# Fitting an antibody to acidic loops and an oily helix

How does one binding surface satisfy both charged and greasy neighbours? This site on a DUF4160 domain-containing protein from Cyanophyceae places acidic loops beside a short strand and a helix bearing leucine and isoleucine. Covering hydrocarbon tends to pay, while covering a charge costs energy unless a partner replaces the lost water.

Target sequence: MPLVLKDQKRNLYVYIYPNDHEPSHVHVFVGRKKSWDQGNIKISLGDNENAPEIIIVDPNIETKLIKEALLLIANNQDLLLEKWRSIHDKKEMDDGGSDG

Starting antibody Fv: VH: EVQLQQSGPELVQPGASVKISCKTSGYKLEYYRTHWVKQSHGKSLEWIGGILPIIGDISYKQSFKDKATLTVDKSSSTAYMELNSLTSEDSAVYYCATMGLKYWGQGTLVTVSA VL: DILLTQSPAILSVSPGERVSFSCRASQSVRNYLHWFQQRINGSPRLLIEYASSLASGIPSRFSGSGSGTDFTLTINSVESEDIADYYCQQSRRKVLTFGSGTKLEIK

In silico complex, binder last:
């Protein structure tokens, strides 16, 4: 359910979690997510005025993959923002007055 | 633990330049934007610019484009800001900050003597 | 650049009182509005991010609200250690801007 984009060539998998709050962001994994503590890259999605930026990088992820993840999110910004809204508009109705 | 340690106070003559360092630890400098912020005595905070090394992005507030130069040295985990052509209006405390503006250096006082 | 207007310039309250700080943006910043505390001789300290999210290690007496152009920081029971200047800051645009600040005095 939370997988919203994949780049199989680079083995990058992008997830949006329904319980996450603003800023709009994604979690990027090297390989499909298999555990809750698997290392990943948290990237803010930005918007039409702001580019995506790294929020946090877990240890032991290659710099080349971190750069490729950032570029993947930037190239898919509009799609990912729409998926964020689709997921969190439902959450917002249920959550009632959350931060996001 | 994330830390930003700035270089010490500077007393300089008008027209000189100064280079302030911001040595970082507890994170990889190249992955996060380092911001620089000016605070004149008794006044608010003013954003100068920011540098995101992993993509080579450097941005400046327009009023600082010809005043400030931002660089990084990844091998020493240190960010730098150089201020040129100093005047008394440049006398201030200067901060570096990162991860948005969550973590801050202790500030560097620059005093431009008359 | 987005102008942030803080009012009033000075708040003077007694310990235990509830106090609110106002920040108005010249155009919508959505929820990209953050609050900072700065004690005398100290660096700015992040209190609230994204309008209403309490930063790690910040006491629960601090809270934030608002969206768009009008924002409020609230301390529900002021303590003497809260003597400081308080700033709002927006990150909706690449050029970051800060409000002019509100000084909190405890009497």

Residues are numbered sequentially along each chain, without an antibody numbering scheme. All structures and outcomes here are computed, and none has been confirmed by experiment.

## 1. Two tyrosines

Q: Heavy-chain Tyr32 rests on target Ile54 and Ile56 and hydrogen-bonds to the Val57 backbone. Light-chain Tyr50 lies against target Pro23. Would the antibody bind better or worse after heavy-chain Y32S and light-chain Y50W?

A: Far worse, the prediction says. No reliable pose emerges. Serine may be too small to cover the strand, though the bulkier tryptophan could also be responsible.

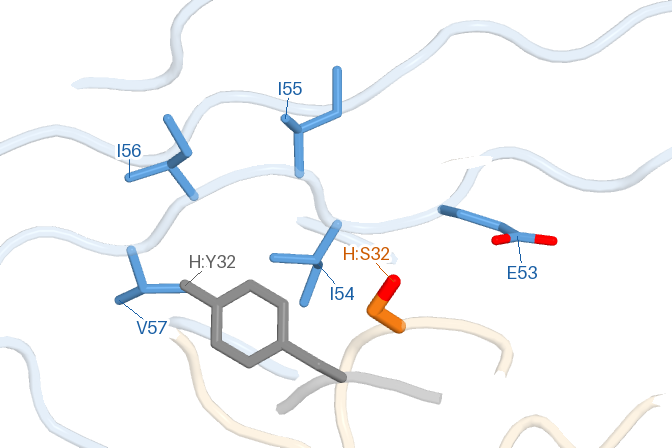
Heavy-chain Y32S near target Ile54, Ile56 and Val57, with the old side chain gray, the new one orange and target residues blue. These views use one predicted model apiece and draw its polar contacts as dashes; the text counts only contacts that most of the models share.

## 2. Charges at the margin

Q: Light-chain Tyr32 grazes target Glu22 and Pro23, and light-chain Lys94 brushes target Asn50. What is the outlook for light-chain Y32K with K94D?

A: Severely impaired predicted binding, with no trustworthy placement. Losing a ring or adding an acid near acidic loops could each explain it.

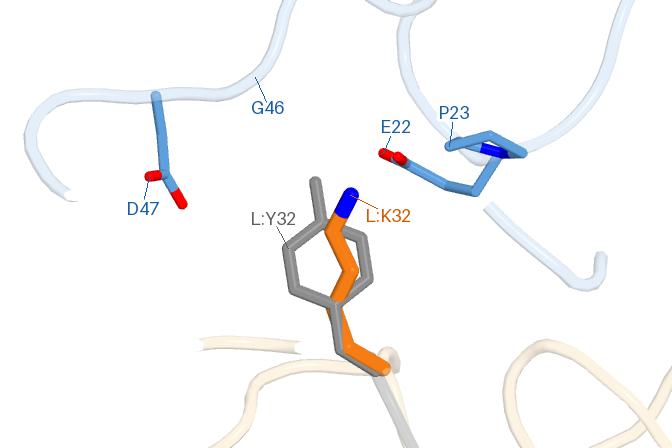
Light-chain Y32K laid onto the earlier pose, near target Glu22, Pro23 and Asp47.

## 3. Arginine to isoleucine

Q: Heavy-chain Arg33 lies against target Glu53 and forms a salt bridge with it. Would the R33I variant be a stronger or weaker candidate?

A: Much weaker, it seems, as the modelled complex becomes uncertain. Isoleucine cannot pair with a charge, and this particular lead may depend on that pairing.

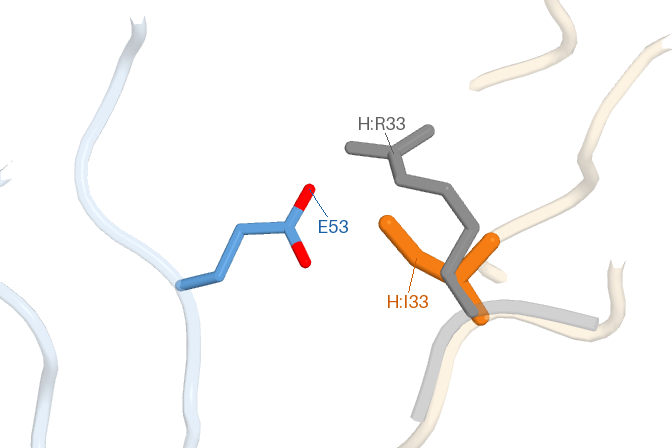
Heavy-chain R33I laid onto the earlier pose, beside target Glu53.

## 4. Arginine to tyrosine

Q: Heavy-chain R33Y puts a ring in place of that same partner of target Glu53. Does the antibody become less sticky?

A: Yes, far less in the prediction, and no dependable pose appears. Tyrosine can donate a hydrogen bond, but apparently cannot stand in for arginine here.

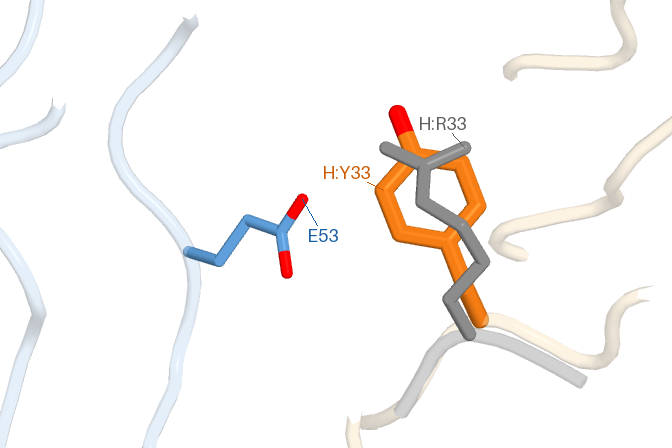
Heavy-chain R33Y beside target Glu53.

## 5. Three changes across both chains

Q: Heavy-chain Tyr31 contacts target Val57, Thr63 and Ile66, hydrogen-bonding to Thr63. Heavy-chain Ile55 skims target Leu70, and light-chain Tyr50 meets Pro23. Is binding better or worse after heavy-chain Y31F and I55W plus light-chain Y50L?

A: Neither; it should be similar, so the current lead stays. The pose shifts. Heavy-chain Phe31 settles along the helix, while Trp55 reaches target Ala51, Leu70, Leu71 and Ala74 and hydrogen-bonds to the Pro52 backbone. Light-chain Leu50 keeps the Pro23 contact. Losses elsewhere, including the salt bridge from light-chain Arg92 to target Asp47, may offset the gains.

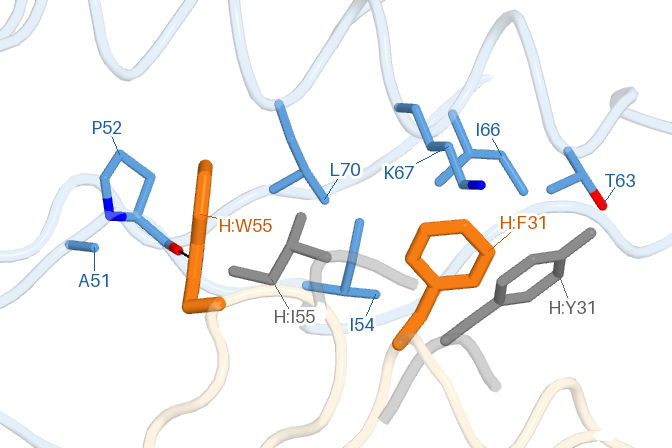
Heavy-chain Y31F and I55W near target Ala51, Pro52, Ile66 and Leu70.

## 6. An acid and a base

Q: Heavy-chain Tyr31 sits against the target helix, and Arg33 pairs with target Glu53. How does heavy-chain Y31D with R33K fare?

A: Predicted binding is badly impaired, leaving no credible pose. Aspartate probably suits the oily target Ile66 poorly, and lysine, though still positive, may not reproduce arginine's geometry.

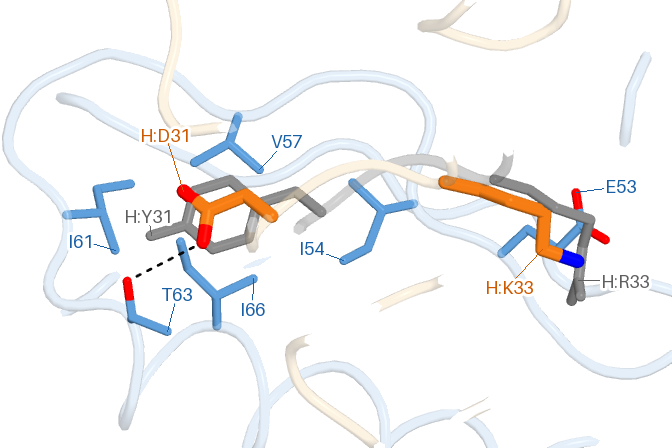
Heavy-chain Y31D and R33K near target Glu53, Val57, Thr63 and Ile66.

## 7. Smaller hydrophobic side chains

Q: Heavy-chain Ile54 leans on target Ile66 and Lys67, and light-chain Tyr50 on Pro23. Do heavy-chain I54V and light-chain Y50M make a stronger or weaker candidate?

A: A much weaker one, by prediction, with no clear binding arrangement. Valine's shorter reach or methionine's flexibility might loosen the fit, but their effects cannot be separated.

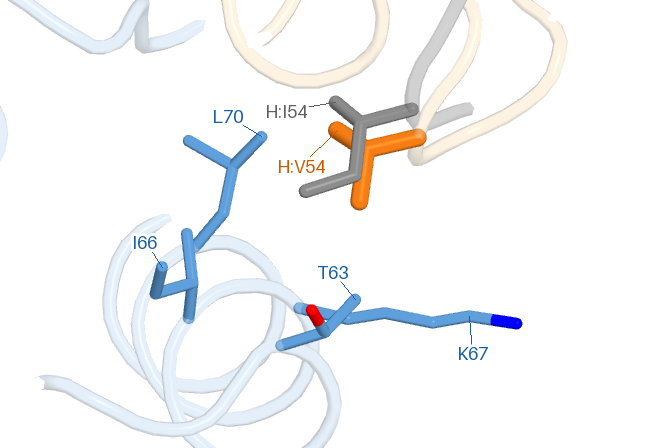
Heavy-chain I54V near target Ile66, Lys67 and Leu70.

## 8. Trading polarity

Q: Heavy-chain Ile54 touches the target helix, while light-chain Arg30 forms a salt bridge with target Asp47. Is the antibody less sticky with heavy-chain I54N and light-chain R30I?

A: Yes, it is expected to be far less sticky, and its position is unresolved. A polar amide facing hydrocarbon and a lost charge pair are both plausible causes.

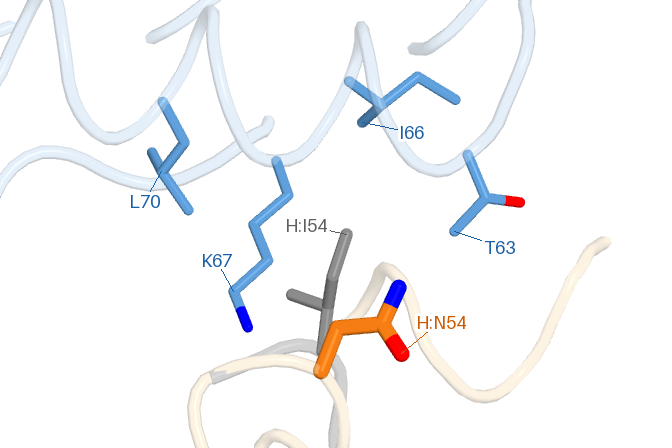
Heavy-chain I54N laid onto the earlier pose, near target Ile66, Lys67 and Leu70.

## 9. Three arginines

Q: Light-chain Arg30 and Arg92 pair with target Asp47, and Arg93 with Glu49. Arg92 also makes a backbone hydrogen bond with target Asn50. Would binding be better or worse after light-chain R30Q, R92L and R93N?

A: Far worse, apparently; no convincing complex is predicted. Removing three positive charges likely weakens attraction to the acidic loop, though no single arginine is shown to be essential.

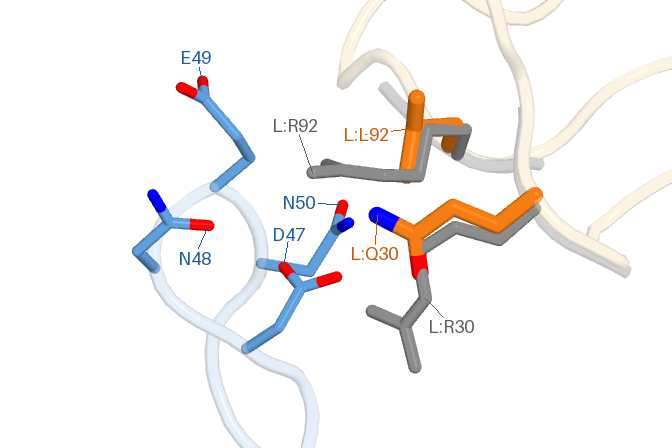
Light-chain R92L and R30Q laid onto the earlier pose, near target Asp47, Glu49 and Asn50.

## 10. Strand and loop contacts

Q: Heavy-chain Tyr32 covers target Ile54 and Ile56, and light-chain Asn31 touches target Glu22. What follows from heavy-chain Y32D with light-chain N31S?

A: Sharply impaired computed binding, without a settled pose. Placing a charge against isoleucines is probably costly, although the serine may contribute.

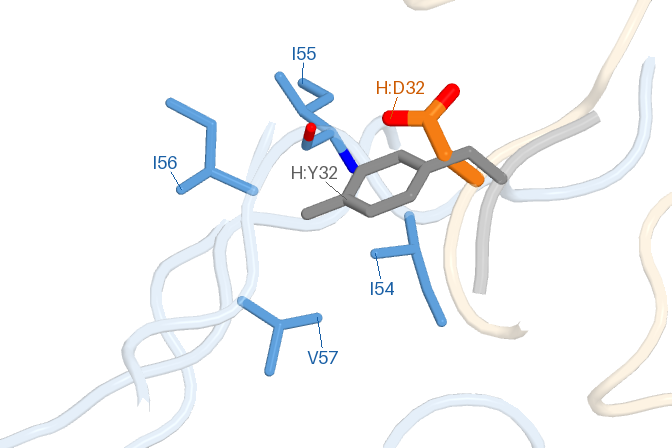
Heavy-chain Y32D near target Ile54, Ile56 and Val57.

## 11. Isoleucine to phenylalanine

Q: Heavy-chain Ile55 only just reaches target Leu70. Is the I55F variant a stronger or weaker candidate?

A: Stronger in the prediction, and it becomes the current lead. Phe55 nestles against target Ala51, Leu70 and Ala74, probably filling hydrophobic space that isoleucine leaves open. The pose shifts, and heavy-chain Tyr31 gives up target Val57 and its Thr63 hydrogen bond while gaining Lys67 and Leu70. Tryptophan reaches the same patch in variant 5, where the accompanying changes obscure its effect.

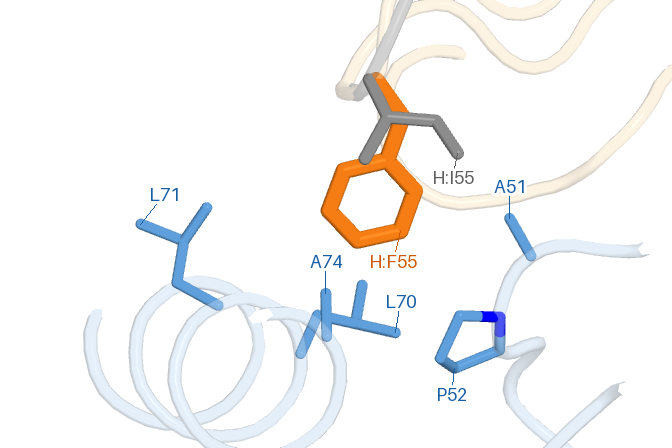
Heavy-chain I55F near target Ala51, Leu70 and Ala74, with the old binder laid onto the new pose.

## 12. Lysine to aspartate

Q: In the current lead, light-chain Lys94 merely brushes target Glu49 and Asn50. Does K94D make the antibody less sticky?

A: Yes, the predicted loss is large, with no reliable pose. Charge acts at a distance, so repulsion from the acidic loop could matter even with little direct contact. This may also explain variant 2.

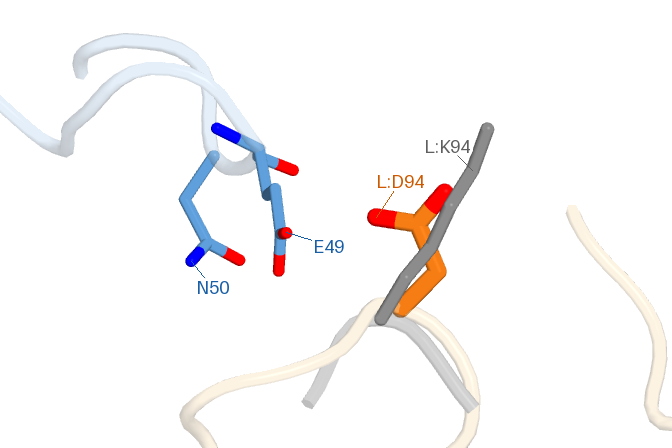
Light-chain K94D near target Glu49 and Asn50.

## 13. Two aromatic replacements

Q: Heavy-chain Arg33 still pairs with target Glu53, while light-chain Arg30 now pairs with Glu22. Is binding better or worse after heavy-chain R33Y and light-chain R30F?

A: Far worse, as modelled, and the docking is uncertain. Neither ring can form a salt bridge, and R33Y alone already fares poorly in the starting design.

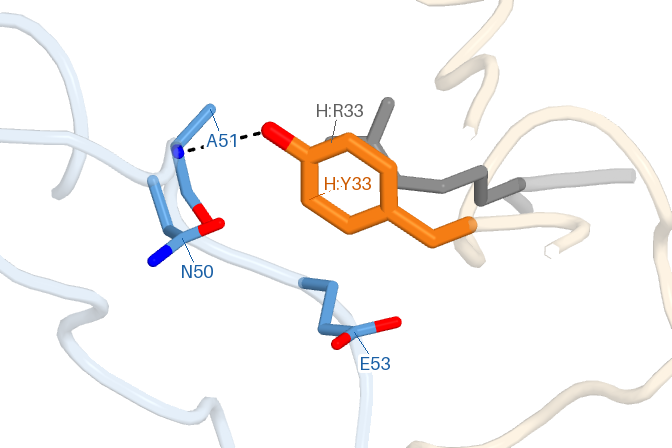
Heavy-chain R33Y near target Asn50, Ala51 and Glu53.

## 14. One hydroxyl group

Q: Heavy-chain Tyr31 lies along target Thr63, Ile66, Lys67 and Leu70. How would you characterise the outcome of Y31F?

A: Essentially unchanged predicted binding, so the current lead stands. Phenylalanine touches the same residues, suggesting that the hydroxyl adds little in this pose.

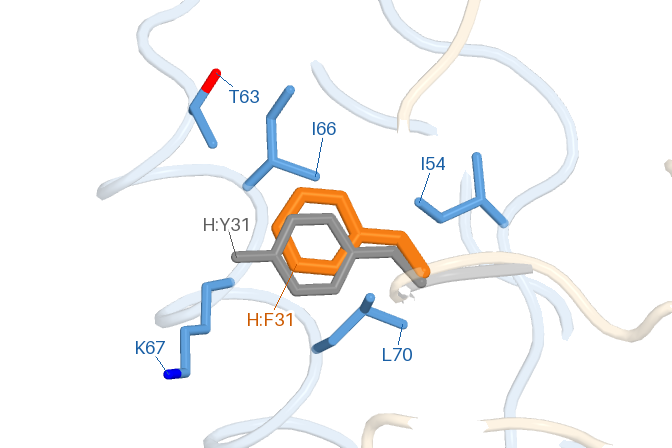
Heavy-chain Y31F near target Thr63, Ile66, Lys67 and Leu70.

## 15. Two serines and a tyrosine

Q: Heavy-chain Lys28 rests on target Thr63. Heavy-chain Leu52 grazes target Ala51, Pro52 and Glu53, and heavy-chain Asp57 skims Ala51. Do K28S, L52Y and D57S together make a stronger or weaker candidate?

A: Stronger, the prediction suggests, and this variant is now the current lead. Tyr52 presses against target Ala51, Pro52 and Glu53 and hydrogen-bonds to the Pro52 backbone. Neither serine makes lasting contact, and heavy-chain Arg33 stops packing against Glu53 but keeps its salt bridge. The tyrosine is a plausible contributor, as is removing an acid near an acidic surface.

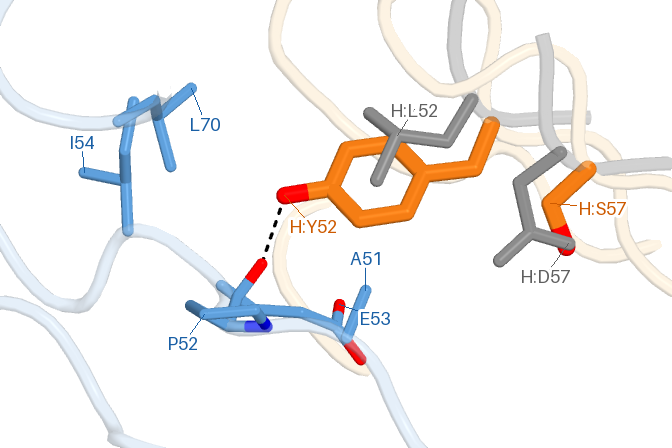
Heavy-chain L52Y and D57S near target Ala51, Pro52 and Glu53.

## 16. Two heavy-chain rings

Q: Heavy-chain Tyr32 contacts target Ile54, and Phe55 covers target Ala51, Leu70 and Ala74. Is the antibody less sticky after heavy-chain Y32F and F55S?

A: Yes, far less by prediction, with no believable pose. Serine probably leaves the oily patch uncovered, although the lost tyrosine hydroxyl may matter too.

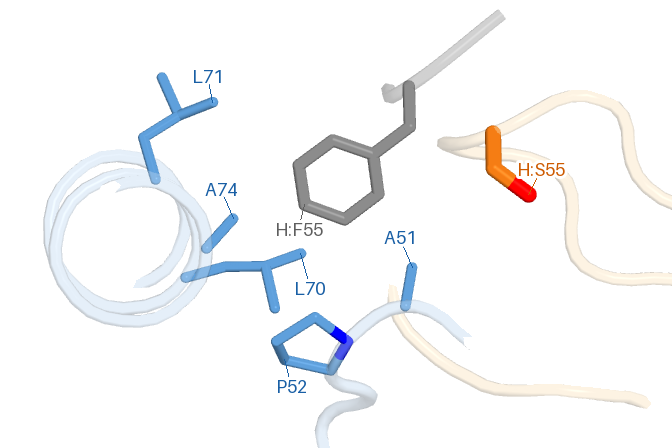
Heavy-chain F55S near target Ala51, Leu70 and Ala74.

## 17. Two branched side chains

Q: Heavy-chain Tyr31 now touches target Ile66 and Lys67, and Arg33 retains its salt bridge to target Glu53. Would binding be better or worse after heavy-chain Y31L and R33I?

A: Better, as computed, making this the current lead. Leu31 keeps both helix contacts and adds target Ile54, while Ile33 rests against Glu53. Heavy-chain Glu30 gains a salt bridge with target Lys67. Light-chain Tyr32 loses its hydrogen bond to target Glu22, and Lys94 its contact with Glu49.

R33I alone is strongly disfavored in the starting design. Perhaps heavy-chain Tyr52, Phe55 and Leu31 now anchor the antibody well enough to spare the Glu53 bridge, though neither new change can be credited separately.

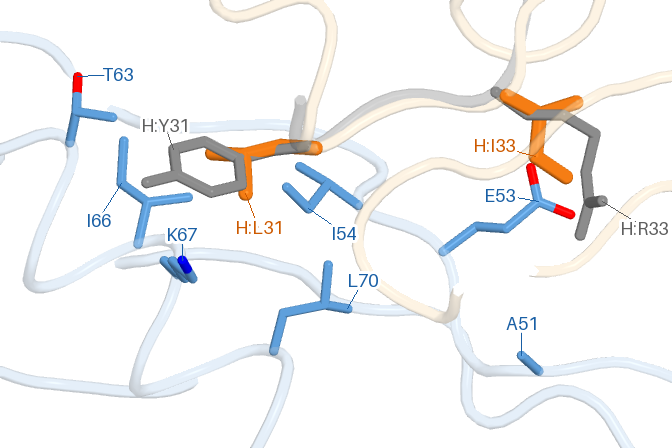
Heavy-chain Y31L and R33I near target Glu53, Ile54, Ile66 and Lys67.

## 18. Tyrosines and an asparagine

Q: Heavy-chain Tyr52 contacts target Ala51 and Glu53 and hydrogen-bonds to the Pro52 backbone. Light-chain Asn31 grazes target Glu22, while light-chain Tyr32 lies on Glu22 and Pro23. What results from heavy-chain Y52N with light-chain N31R and Y32F?

A: Greatly impaired predicted binding. Neither heavy-chain Asn52 nor light-chain Arg31 holds a lasting contact, and light-chain Phe32 only skims the loop. Losing the grip of both tyrosines is the likely cost.

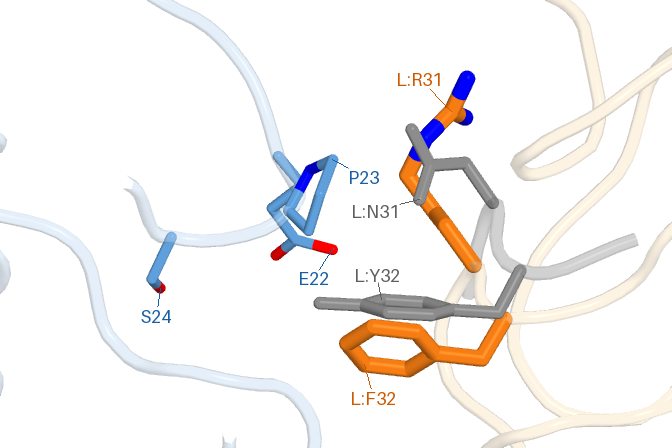
Light-chain Y32F and N31R near target Glu22, Pro23 and Ser24.

## What this target wants

Variant 17 is the best design overall, with a confidently modelled interface and far better predicted binding than the start. It carries heavy-chain K28S, Y31L, R33I, L52Y, I55F and D57S.

Final sequence: VH: EVQLQQSGPELVQPGASVKISCKTSGYSLELYITHWVKQSHGKSLEWIGGIYPIFGSISYKQSFKDKATLTVDKSSSTAYMELNSLTSEDSAVYYCATMGLKYWGQGTLVTVSA VL: DILLTQSPAILSVSPGERVSFSCRASQSVRNYLHWFQQRINGSPRLLIEYASSLASGIPSRFSGSGSGTDFTLTINSVESEDIADYYCQQSRRKVLTFGSGTKLEIK

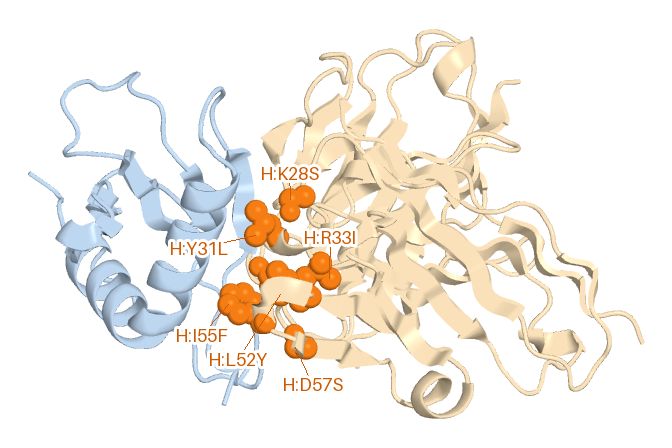
The final complex, with the target pale blue, the binder pale orange and side chains that differ from the start as orange spheres.

The predictions favor a hydrophobic heavy-chain surface against the helix and strand: leucine at 31, isoleucine at 54 and, most clearly, phenylalanine at 55. Heavy-chain Tyr32 covers target Ile54, Tyr52 adds packing and a backbone hydrogen bond, and Glu30 pairs with target Lys67. Isoleucine at heavy-chain 33 is favored only alongside the other changes.

On the light chain, they favor keeping Arg30 and Arg92 opposite target Glu22 and Asp47, with Tyr32 and Tyr50 around Pro23. They argue against aspartate at light-chain 94 and, on the less direct evidence of combined changes, against stripping the light-chain arginines or putting small polar residues at the heavy-chain hydrophobic contacts.